Target, deoxyribonuclease-2-beta (possibly a single domain of it): MPQLCARSRSSEIPSRHFTTLQSAQGQNFLHFAKSDFFLDDIFAAWMAQRLKTHLLTETWQRKRQELPSNCSLPYHVYNIKAIKISRQSYFSSYQDHAKWCISQKGTKNHWTCIGDLNRSPYQAFRSGGFICTQNRHIYHAFQGLVLYYENCSSGW

Starting design, a 64-residue minibinder: MDKEIKKTLKRIYKNYEKNFEENKKKAKNKDDEKAYIYQKILLKLFFKFVYIFFGISVESILKS

Computed backbone of the complex, before any changes:
Amino acid sequence: MPQLCARSRSSEIPSRHFTTLQSAQGQNFLHFAKSDFFLDDIFAAWMAQRLKTHLLTETWQRKRQELPSNCSLPYHVYNIKAIKISRQSYFSSYQDHAKWCISQKGTKNHWTCIGDLNRSPYQAFRSGGFICTQNRHIYHAFQGLVLYYENCSSGW
Amino acid sequence: MDKEIKKTLKRIYKNYEKNFEENKKKAKNKDDEKAYIYQKILLKLFFKFVYIFFGISVESILKS
């Protein structure tokens, strides 16, 4: 079943499309595709819940165009805030136009997803998607780029 | 190959290539160099991602 909610006269057109593919070595690759009728955060409302893992997301963040880390659903989404290039070299995620996420460290899930959407309120209205793998070499390469992320803890 | 997957990969590649070229042109000091180094790492990882999944190069996918 493609989606949890449909709206308006366009409800018969799929707002989400999920595909499972196998590599030559039998590794699962997943494709999460949303139309502009899926009016929600693809990371929080779909990918994290479908993958059953917390996600750390690295997308371009700009003041007034970013969504905060979201812990309101069973599987959380956290914003990465800085990238580590080397032990002495870092830069802020506010300067990064890449669009990727990984599953939280310390779980047996080794998900890496790359795509074409920022995690922002304005991009909820764009079509786009992410392609995901559990290849451990890819996961560890991306995990090594994470310096720190925004937790949900204080919330005030 | 699924048309939607190819479309997504083409958009990702175009984004990474654009960012790489822009940061390559700007890399005249240490701060600009950081972004350039990062985009180079991302491009390499994207090529590896595509090769592991499809067993073919990104160029082959973009051509088709």
């Amino acid at each position: 079943m493609p989606q949890l909610c449909a709206r308006s006269r366009s409800s018969e057109i799929p707002s989400r499309h999920f595909t499972t593919l196998q590599s030559a070595q039998g590794q699962n690759f997943l494709h999460f595709a949303k139309s502009d009728f899926f009016l929600d955060d693809i990371f929080a409302a779909w990918m994290a819940q479908r993958l059953k893992t917390h996600l750390l997301t690295e997308t371009w963040q700009r003041k007034r165009q970013e969504l905060p880390s979201n812990c309101s659903l069973p599987y959380h989404v956290y914003n990465i805030k800085a990238i580590k290039i080397s032990r002495q070299s870092y830069f802020s995620s506010y300067q990064d136009h890449a669009k990727w996420c990984i599953s939280q460290k310390g779980t047996k899930n080794h998900w890496t997803c790359i795509g074409d959407l920022n995690r922002s309120p304005y991009q909820a209205f764009r079509s786009g998607g992410f392609i995901c793998t559990q290849n451990r070499h890819i996961y560890h390469a991306f995990q090594g780029l994470v310096l720190y992320y925004e937790n949900c803890s204080s919330g005030w | 190959m699924d048309k939607e997957i190819k479309k997504t990969l083409k958009r990702i590649y175009k984004n990474y290539e654009k960012n790489f070229e822009e940061n390559k042109k700007k890399a005249k000091n240490k701060d600009d160099e950081k972004a350039y180094i990062y985009q180079k790492i991302l491009l390499k990882l994207f090529f590896k991602f595509v090769y592991i999944f499809f067993g073919i190069s990104v160029e082959s996918i973009l051509k088709s």

The binder laid two helices across a largely hydrophobic site. Helix 1 ran past target His31, Ile131, Ile114 and Asp116, while helix 2 stretched from target Ile85 and Phe91, past Phe142 and Ile138, to Phe29. All structures and outcomes here were computed rather than measured. Each design mutated the best binder so far, called the reference, which at first was the starting design.

## Design 1: positions 38 and 42

Glutamate went in place of both Tyr38 and Leu42. Tyr38 had rested against target Ile83, Ile85, Phe91 and Ala98 and hydrogen-bonded to Asp96 and Trp100; Leu42 had touched Phe142. Owing to the pair, the predicted complex weakened greatly. No reliable pose emerged, probably because two negative charges suited this mostly nonpolar surface poorly.

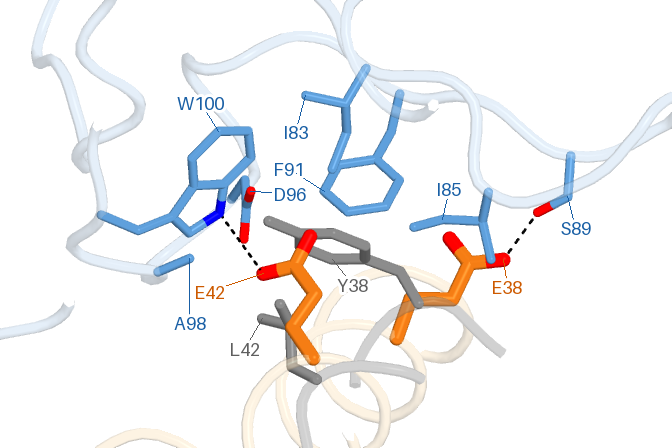
Glutamates in place of Tyr38 and Leu42 near target Phe91, Asp96 and Trp100, with old side chains gray, new ones orange and target residues blue. Throughout, dashed lines are the polar contacts of just the one model drawn; the text follows the consensus of the predictions, so the two can differ.

## Design 2: positions 48 and 53

This design had isoleucine in place of Lys48, which lacked a steady contact, and tryptophan in place of Phe53, which had met target Leu21, Ser23 and Phe29. Computed binding was far weaker, and the binder could not be placed with confidence. The larger ring may not have fitted, though neither mutation was tested alone.

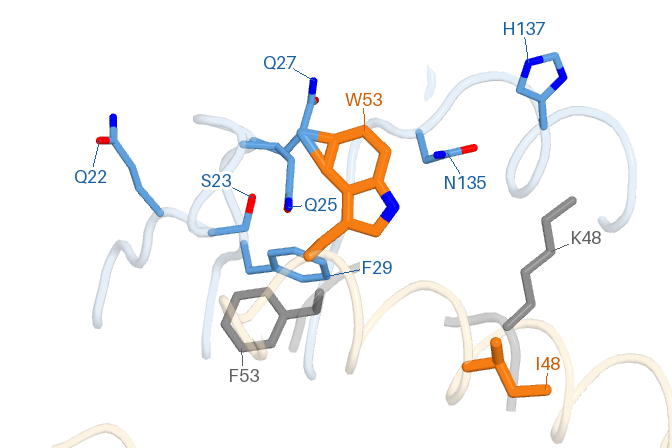
Isoleucine in place of Lys48 and tryptophan in place of Phe53, near target Ser23, Phe29 and Asn135.

## Design 3: position 38

Histidine went in place of Tyr38, the hydrogen-bond partner of target Asp96 and Trp100. The prediction was a regression from the reference. His38 kept target Ile83, Phe91 and the Asp96 bond but lost Ile85, Ala98 and Trp100, suggesting that the shorter ring could not span the pocket.

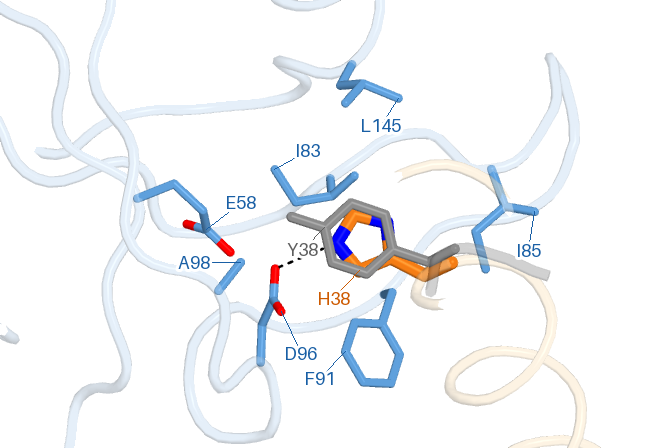
Histidine in place of Tyr38, with target Ile83, Ile85, Phe91 and Asp96.

## Design 4: position 49

Leucine went in place of Phe49, which had sat among target Phe29, Ile114, Ile131, Thr133 and Ile138. With this mutation, the modelled complex stayed about as strong, and the reference was kept. Leu49 touched only target Asn135 and Ile138, so the contacts did not explain the tolerance.

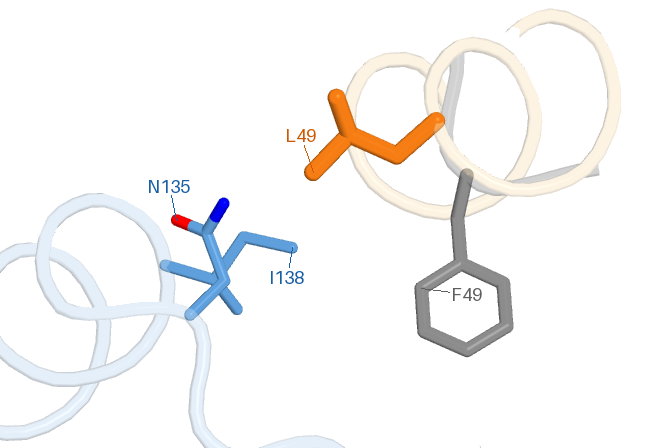
Leucine in place of Phe49 beside target Asn135 and Ile138, with the old binder laid onto the new pose.

## Design 5: position 49

Glycine in place of Phe49 removed the side chain from that same hydrophobic cluster. The computation gave weaker binding. Gly49 only grazed target Ile138; unlike leucine, it offered no nonpolar bulk and may also have loosened the helix.

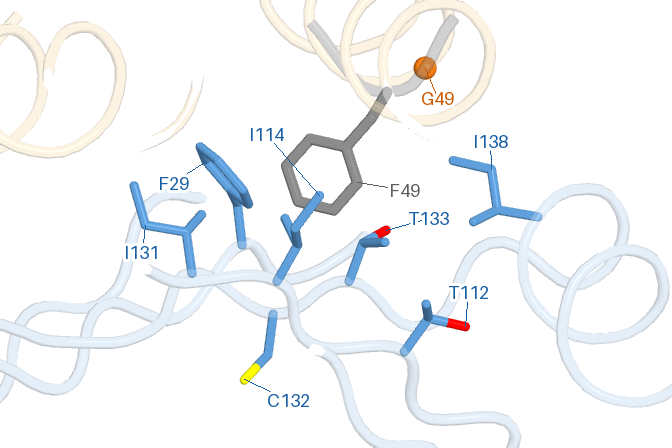
Glycine in place of Phe49, with target Phe29, Ile114, Ile131 and Ile138.

## Design 6: positions 12 and 15

Asparagine went in place of Ile12, which had lain on target Ile114 and Gly115, and lysine in place of Asn15, which had hydrogen-bonded to the target's His97 backbone. In predicted binding, the design fell behind the reference. Asn12 retained only Gly115, and Lys15 exchanged the hydrogen bond for contact with target Lys99. Either loss could have been responsible.

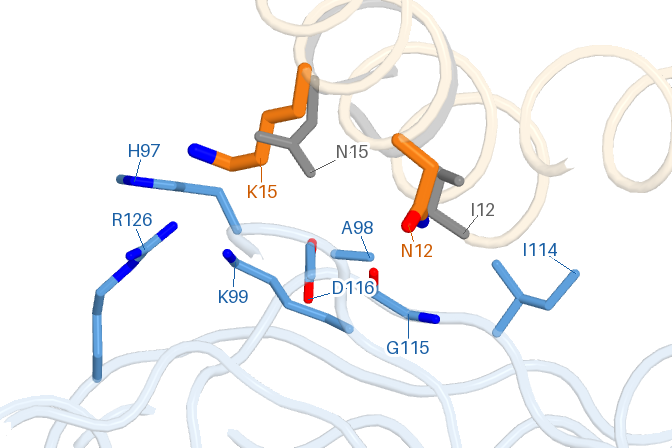
Asparagine in place of Ile12 and lysine in place of Asn15, near target His97, Lys99, Ile114 and Gly115.

## Design 7: positions 45 and 53

Phenylalanine went in place of Leu45, a neighbour of target Ala141 and Phe142, and tyrosine in place of Phe53, a neighbour of Leu21, Ser23 and Phe29. Owing to these mutations, the modelled complex weakened. Phe45 lost Phe142, while Tyr53 lost Leu21 and Phe29 and hydrogen-bonded to target Gln27. That bond and gains elsewhere apparently did not repay the lost hydrophobic packing.

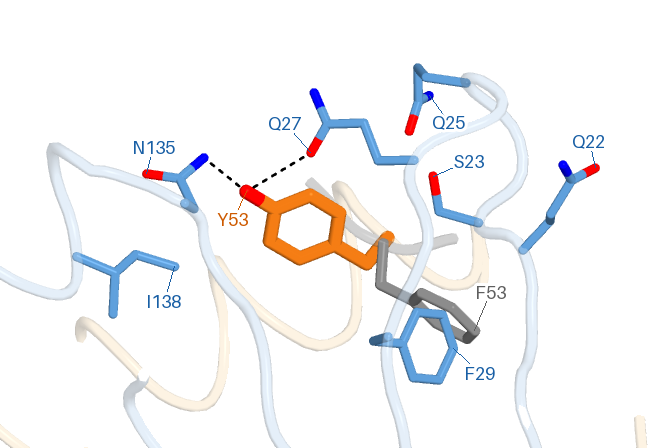
Tyrosine in place of Phe53, with target Ser23, Gln27 and Phe29.

## Design 8: position 45

Serine went in place of Leu45, which had covered target Ala141 and Phe142. Computed for this single mutation, binding was much weaker. There was no dependable pose, and the likely cause was a side chain too small and polar for that patch.

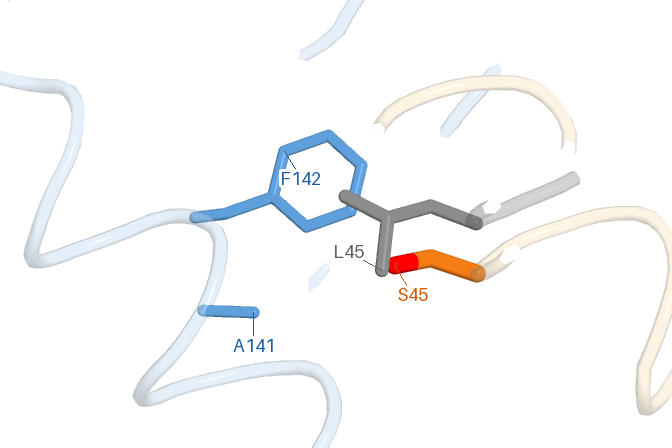
Serine in place of Leu45, with target Ala141 and Phe142.

## Design 9: position 12

Glutamine went in place of Ile12, over target Ile114 and Gly115. The prediction was a large step back from the reference. No trustworthy pose remained; together with Design 6, this suggested that the position needed a hydrophobic side chain.

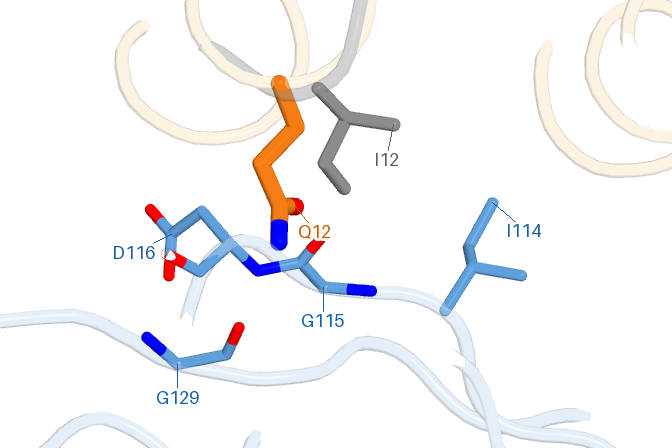
Glutamine in place of Ile12 near target Ile114 and Gly115, with the variant laid onto the earlier design's pose.

## Design 10: position 34

Glutamate went in place of Lys34, which had leaned on target Ile85. After this charge reversal, predicted binding stayed much as before, and the mutation was not kept. Glu34 hydrogen-bonded to target Ser89 instead, perhaps trading one modest contact for another.

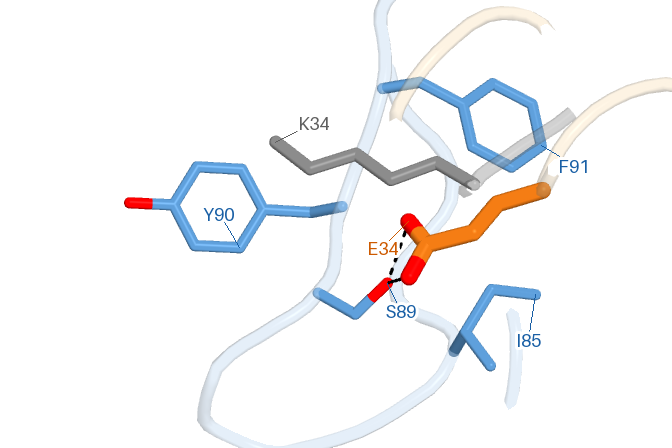
Glutamate in place of Lys34, with target Ile85 and Ser89.

## Design 11: positions 9 and 38

Threonine went in place of Leu9, which had touched target Ile131, and isoleucine in place of Tyr38, from the pocket by target Phe91, Asp96 and Trp100. The pair was computed to bind far more weakly, with no credible pose. Isoleucine could not supply tyrosine's hydrogen bonds, a plausible cause, although Thr9 may have contributed.

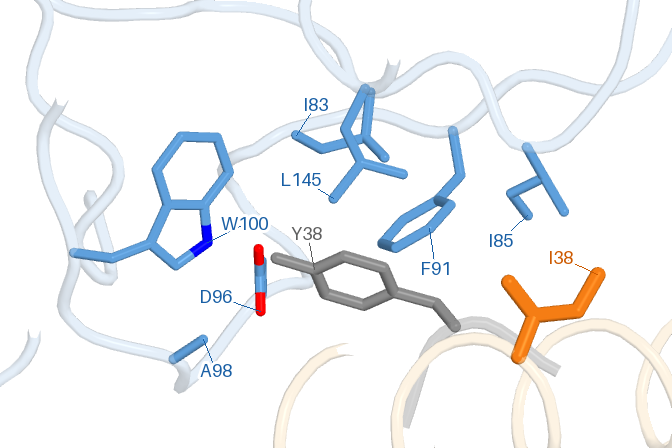
Isoleucine in place of Tyr38 near target Phe91, Asp96 and Trp100, with the variant laid onto the earlier design's pose.

## Design 12: positions 49 and 52

Tryptophan went in place of Phe49, from the cluster around target Phe29 and Ile114, and lysine in place of Ile52, which had touched Ile138. Against the reference, predicted binding regressed. Trp49 reached only target Asn135 and Ile138, and Lys52 held no steady contact. Leu49 had made those same contacts at no evident cost, so tryptophan's bulk or the lysine seemed the likelier cause.

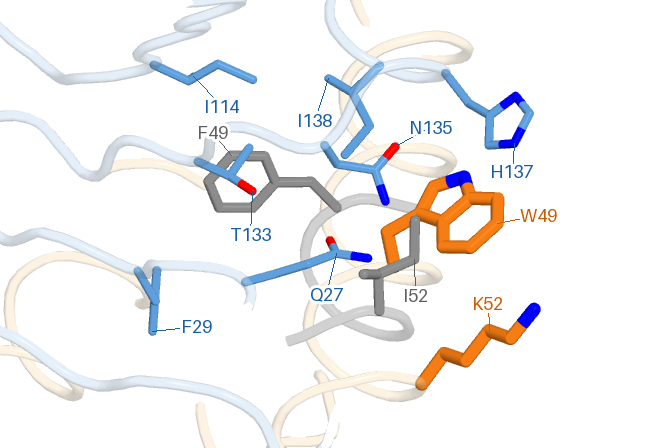
Tryptophan in place of Phe49 and lysine in place of Ile52, near target Phe29, Asn135 and Ile138.

## Design 13: position 35

Tryptophan went in place of Ala35, a helix 2 residue with no steady target contact. Owing to this mutation, the predicted complex strengthened, and the design became the reference. Trp35 lay against target Phe91, Gln95 and Asp96. Its broad ring probably extended the interface beside binder Tyr38, onto surface that alanine could not reach.

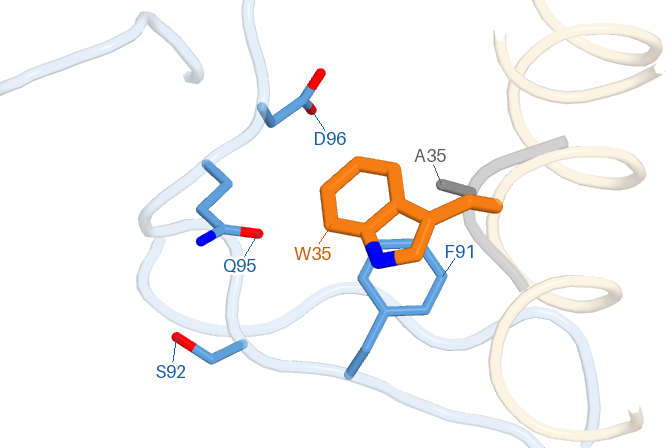
Tryptophan in place of Ala35, with target Phe91, Gln95 and Asp96.

## Design 14: positions 4 and 9

With Trp35 retained, histidine went in place of Glu4, which had brushed target His31, and isoleucine in place of Leu9, which had rested on Ile131. Computed binding was tighter, and both mutations entered the reference. His4 settled against target His17, while Ile9 only skimmed Ile131. Nearby contacts shifted too, with binder Ile5 gaining target Thr19 and Phe29. The start of helix 1 may have seated better, but neither mutation could be credited alone.

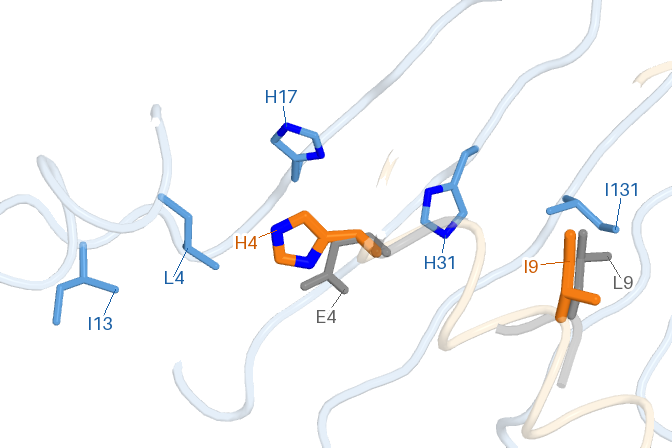
Histidine in place of Glu4 and isoleucine in place of Leu9, near target His17, His31 and Ile131.

## Design 15: positions 2 and 5

Glutamate went in place of Asp2, a loop residue that had grazed target His17 and Thr19, and leucine in place of Ile5, which had met Thr19, Phe29 and His31. The result was a predicted regression from the reference. Glu2 kept the same faint contacts, whereas Leu5 held His31 but otherwise moved to target Leu21 and Ile131. Binder Thr8 lost packing against target His31 and Gly129, so helix 1 may have repacked less favorably.

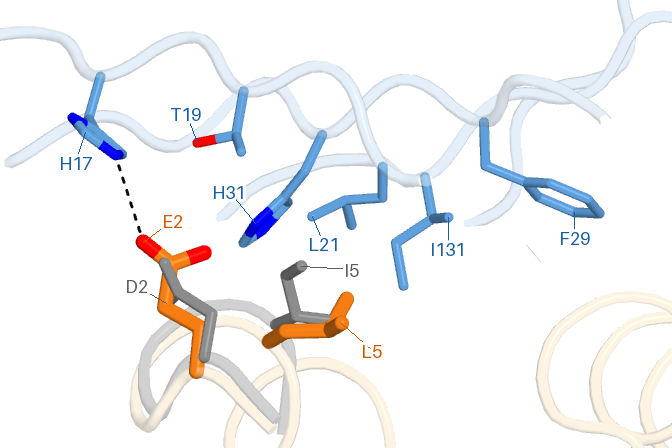
Glutamate in place of Asp2 and leucine in place of Ile5, near target Thr19, Leu21, Phe29 and His31.

## Design 16: positions 11 and 54

Aspartate went in place of Arg11, which had formed a salt bridge with target Asp116 and a hydrogen bond to the Ser127 backbone. Glycine went in place of Phe54, which had covered target Leu21 and Phe29. Owing to the two mutations, the modelled complex weakened sharply. Asp11 set a like charge beside Asp116, and Gly54 made no lasting contact; repulsion and lost packing could both have contributed.

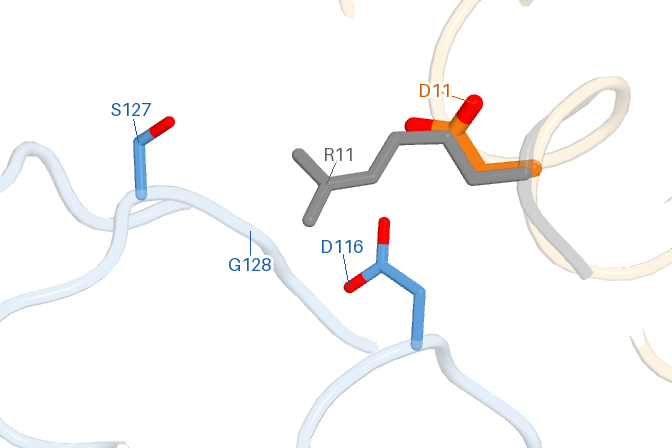
Aspartate in place of Arg11, with target Asp116 and Ser127.

## The best design and what the target favored

Design 14 was the best overall, with histidine in place of Glu4, isoleucine in place of Leu9 and tryptophan in place of Ala35. It was predicted to bind far better than the start, through a confidently modelled interface.

Final sequence: MDKHIKKTIKRIYKNYEKNFEENKKKAKNKDDEKWYIYQKILLKLFFKFVYIFFGISVESILKS

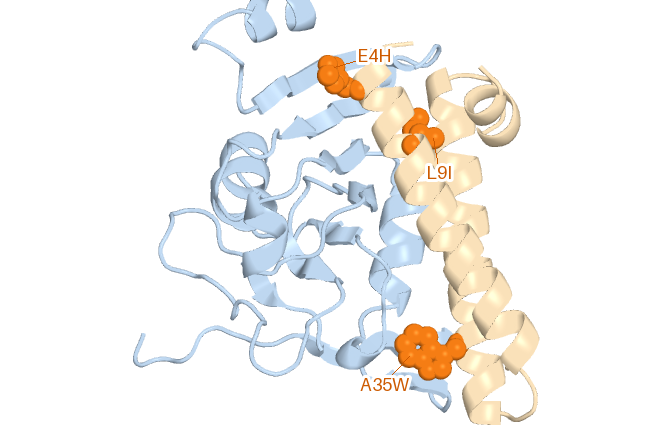
The final complex, with the target pale blue, the binder pale orange and side chains that differ from the start as orange spheres.

On binder helix 2, the predictions favored tyrosine at 38, bonded to target Asp96 and Trp100, with tryptophan beside it at 35 and leucine at 45 against target Ala141 and Phe142. Position 49 accepted phenylalanine or leucine, and 34 tolerated either charge. Keeping binder Leu42, Ile52, Phe53 and Phe54 looked prudent, though each was changed only in a pair.

On helix 1, they favored isoleucine at 12 over target Ile114. Paired mutations also supported binder His4 with Ile9, along with Ile5, Asn15 and an Arg11 facing target Asp116. The predictions argued against polar side chains at 12 and 45, glycine at 49 and every tested replacement for Tyr38, and, less certainly, against acids at 11 or 42 and larger rings at 45 or 53.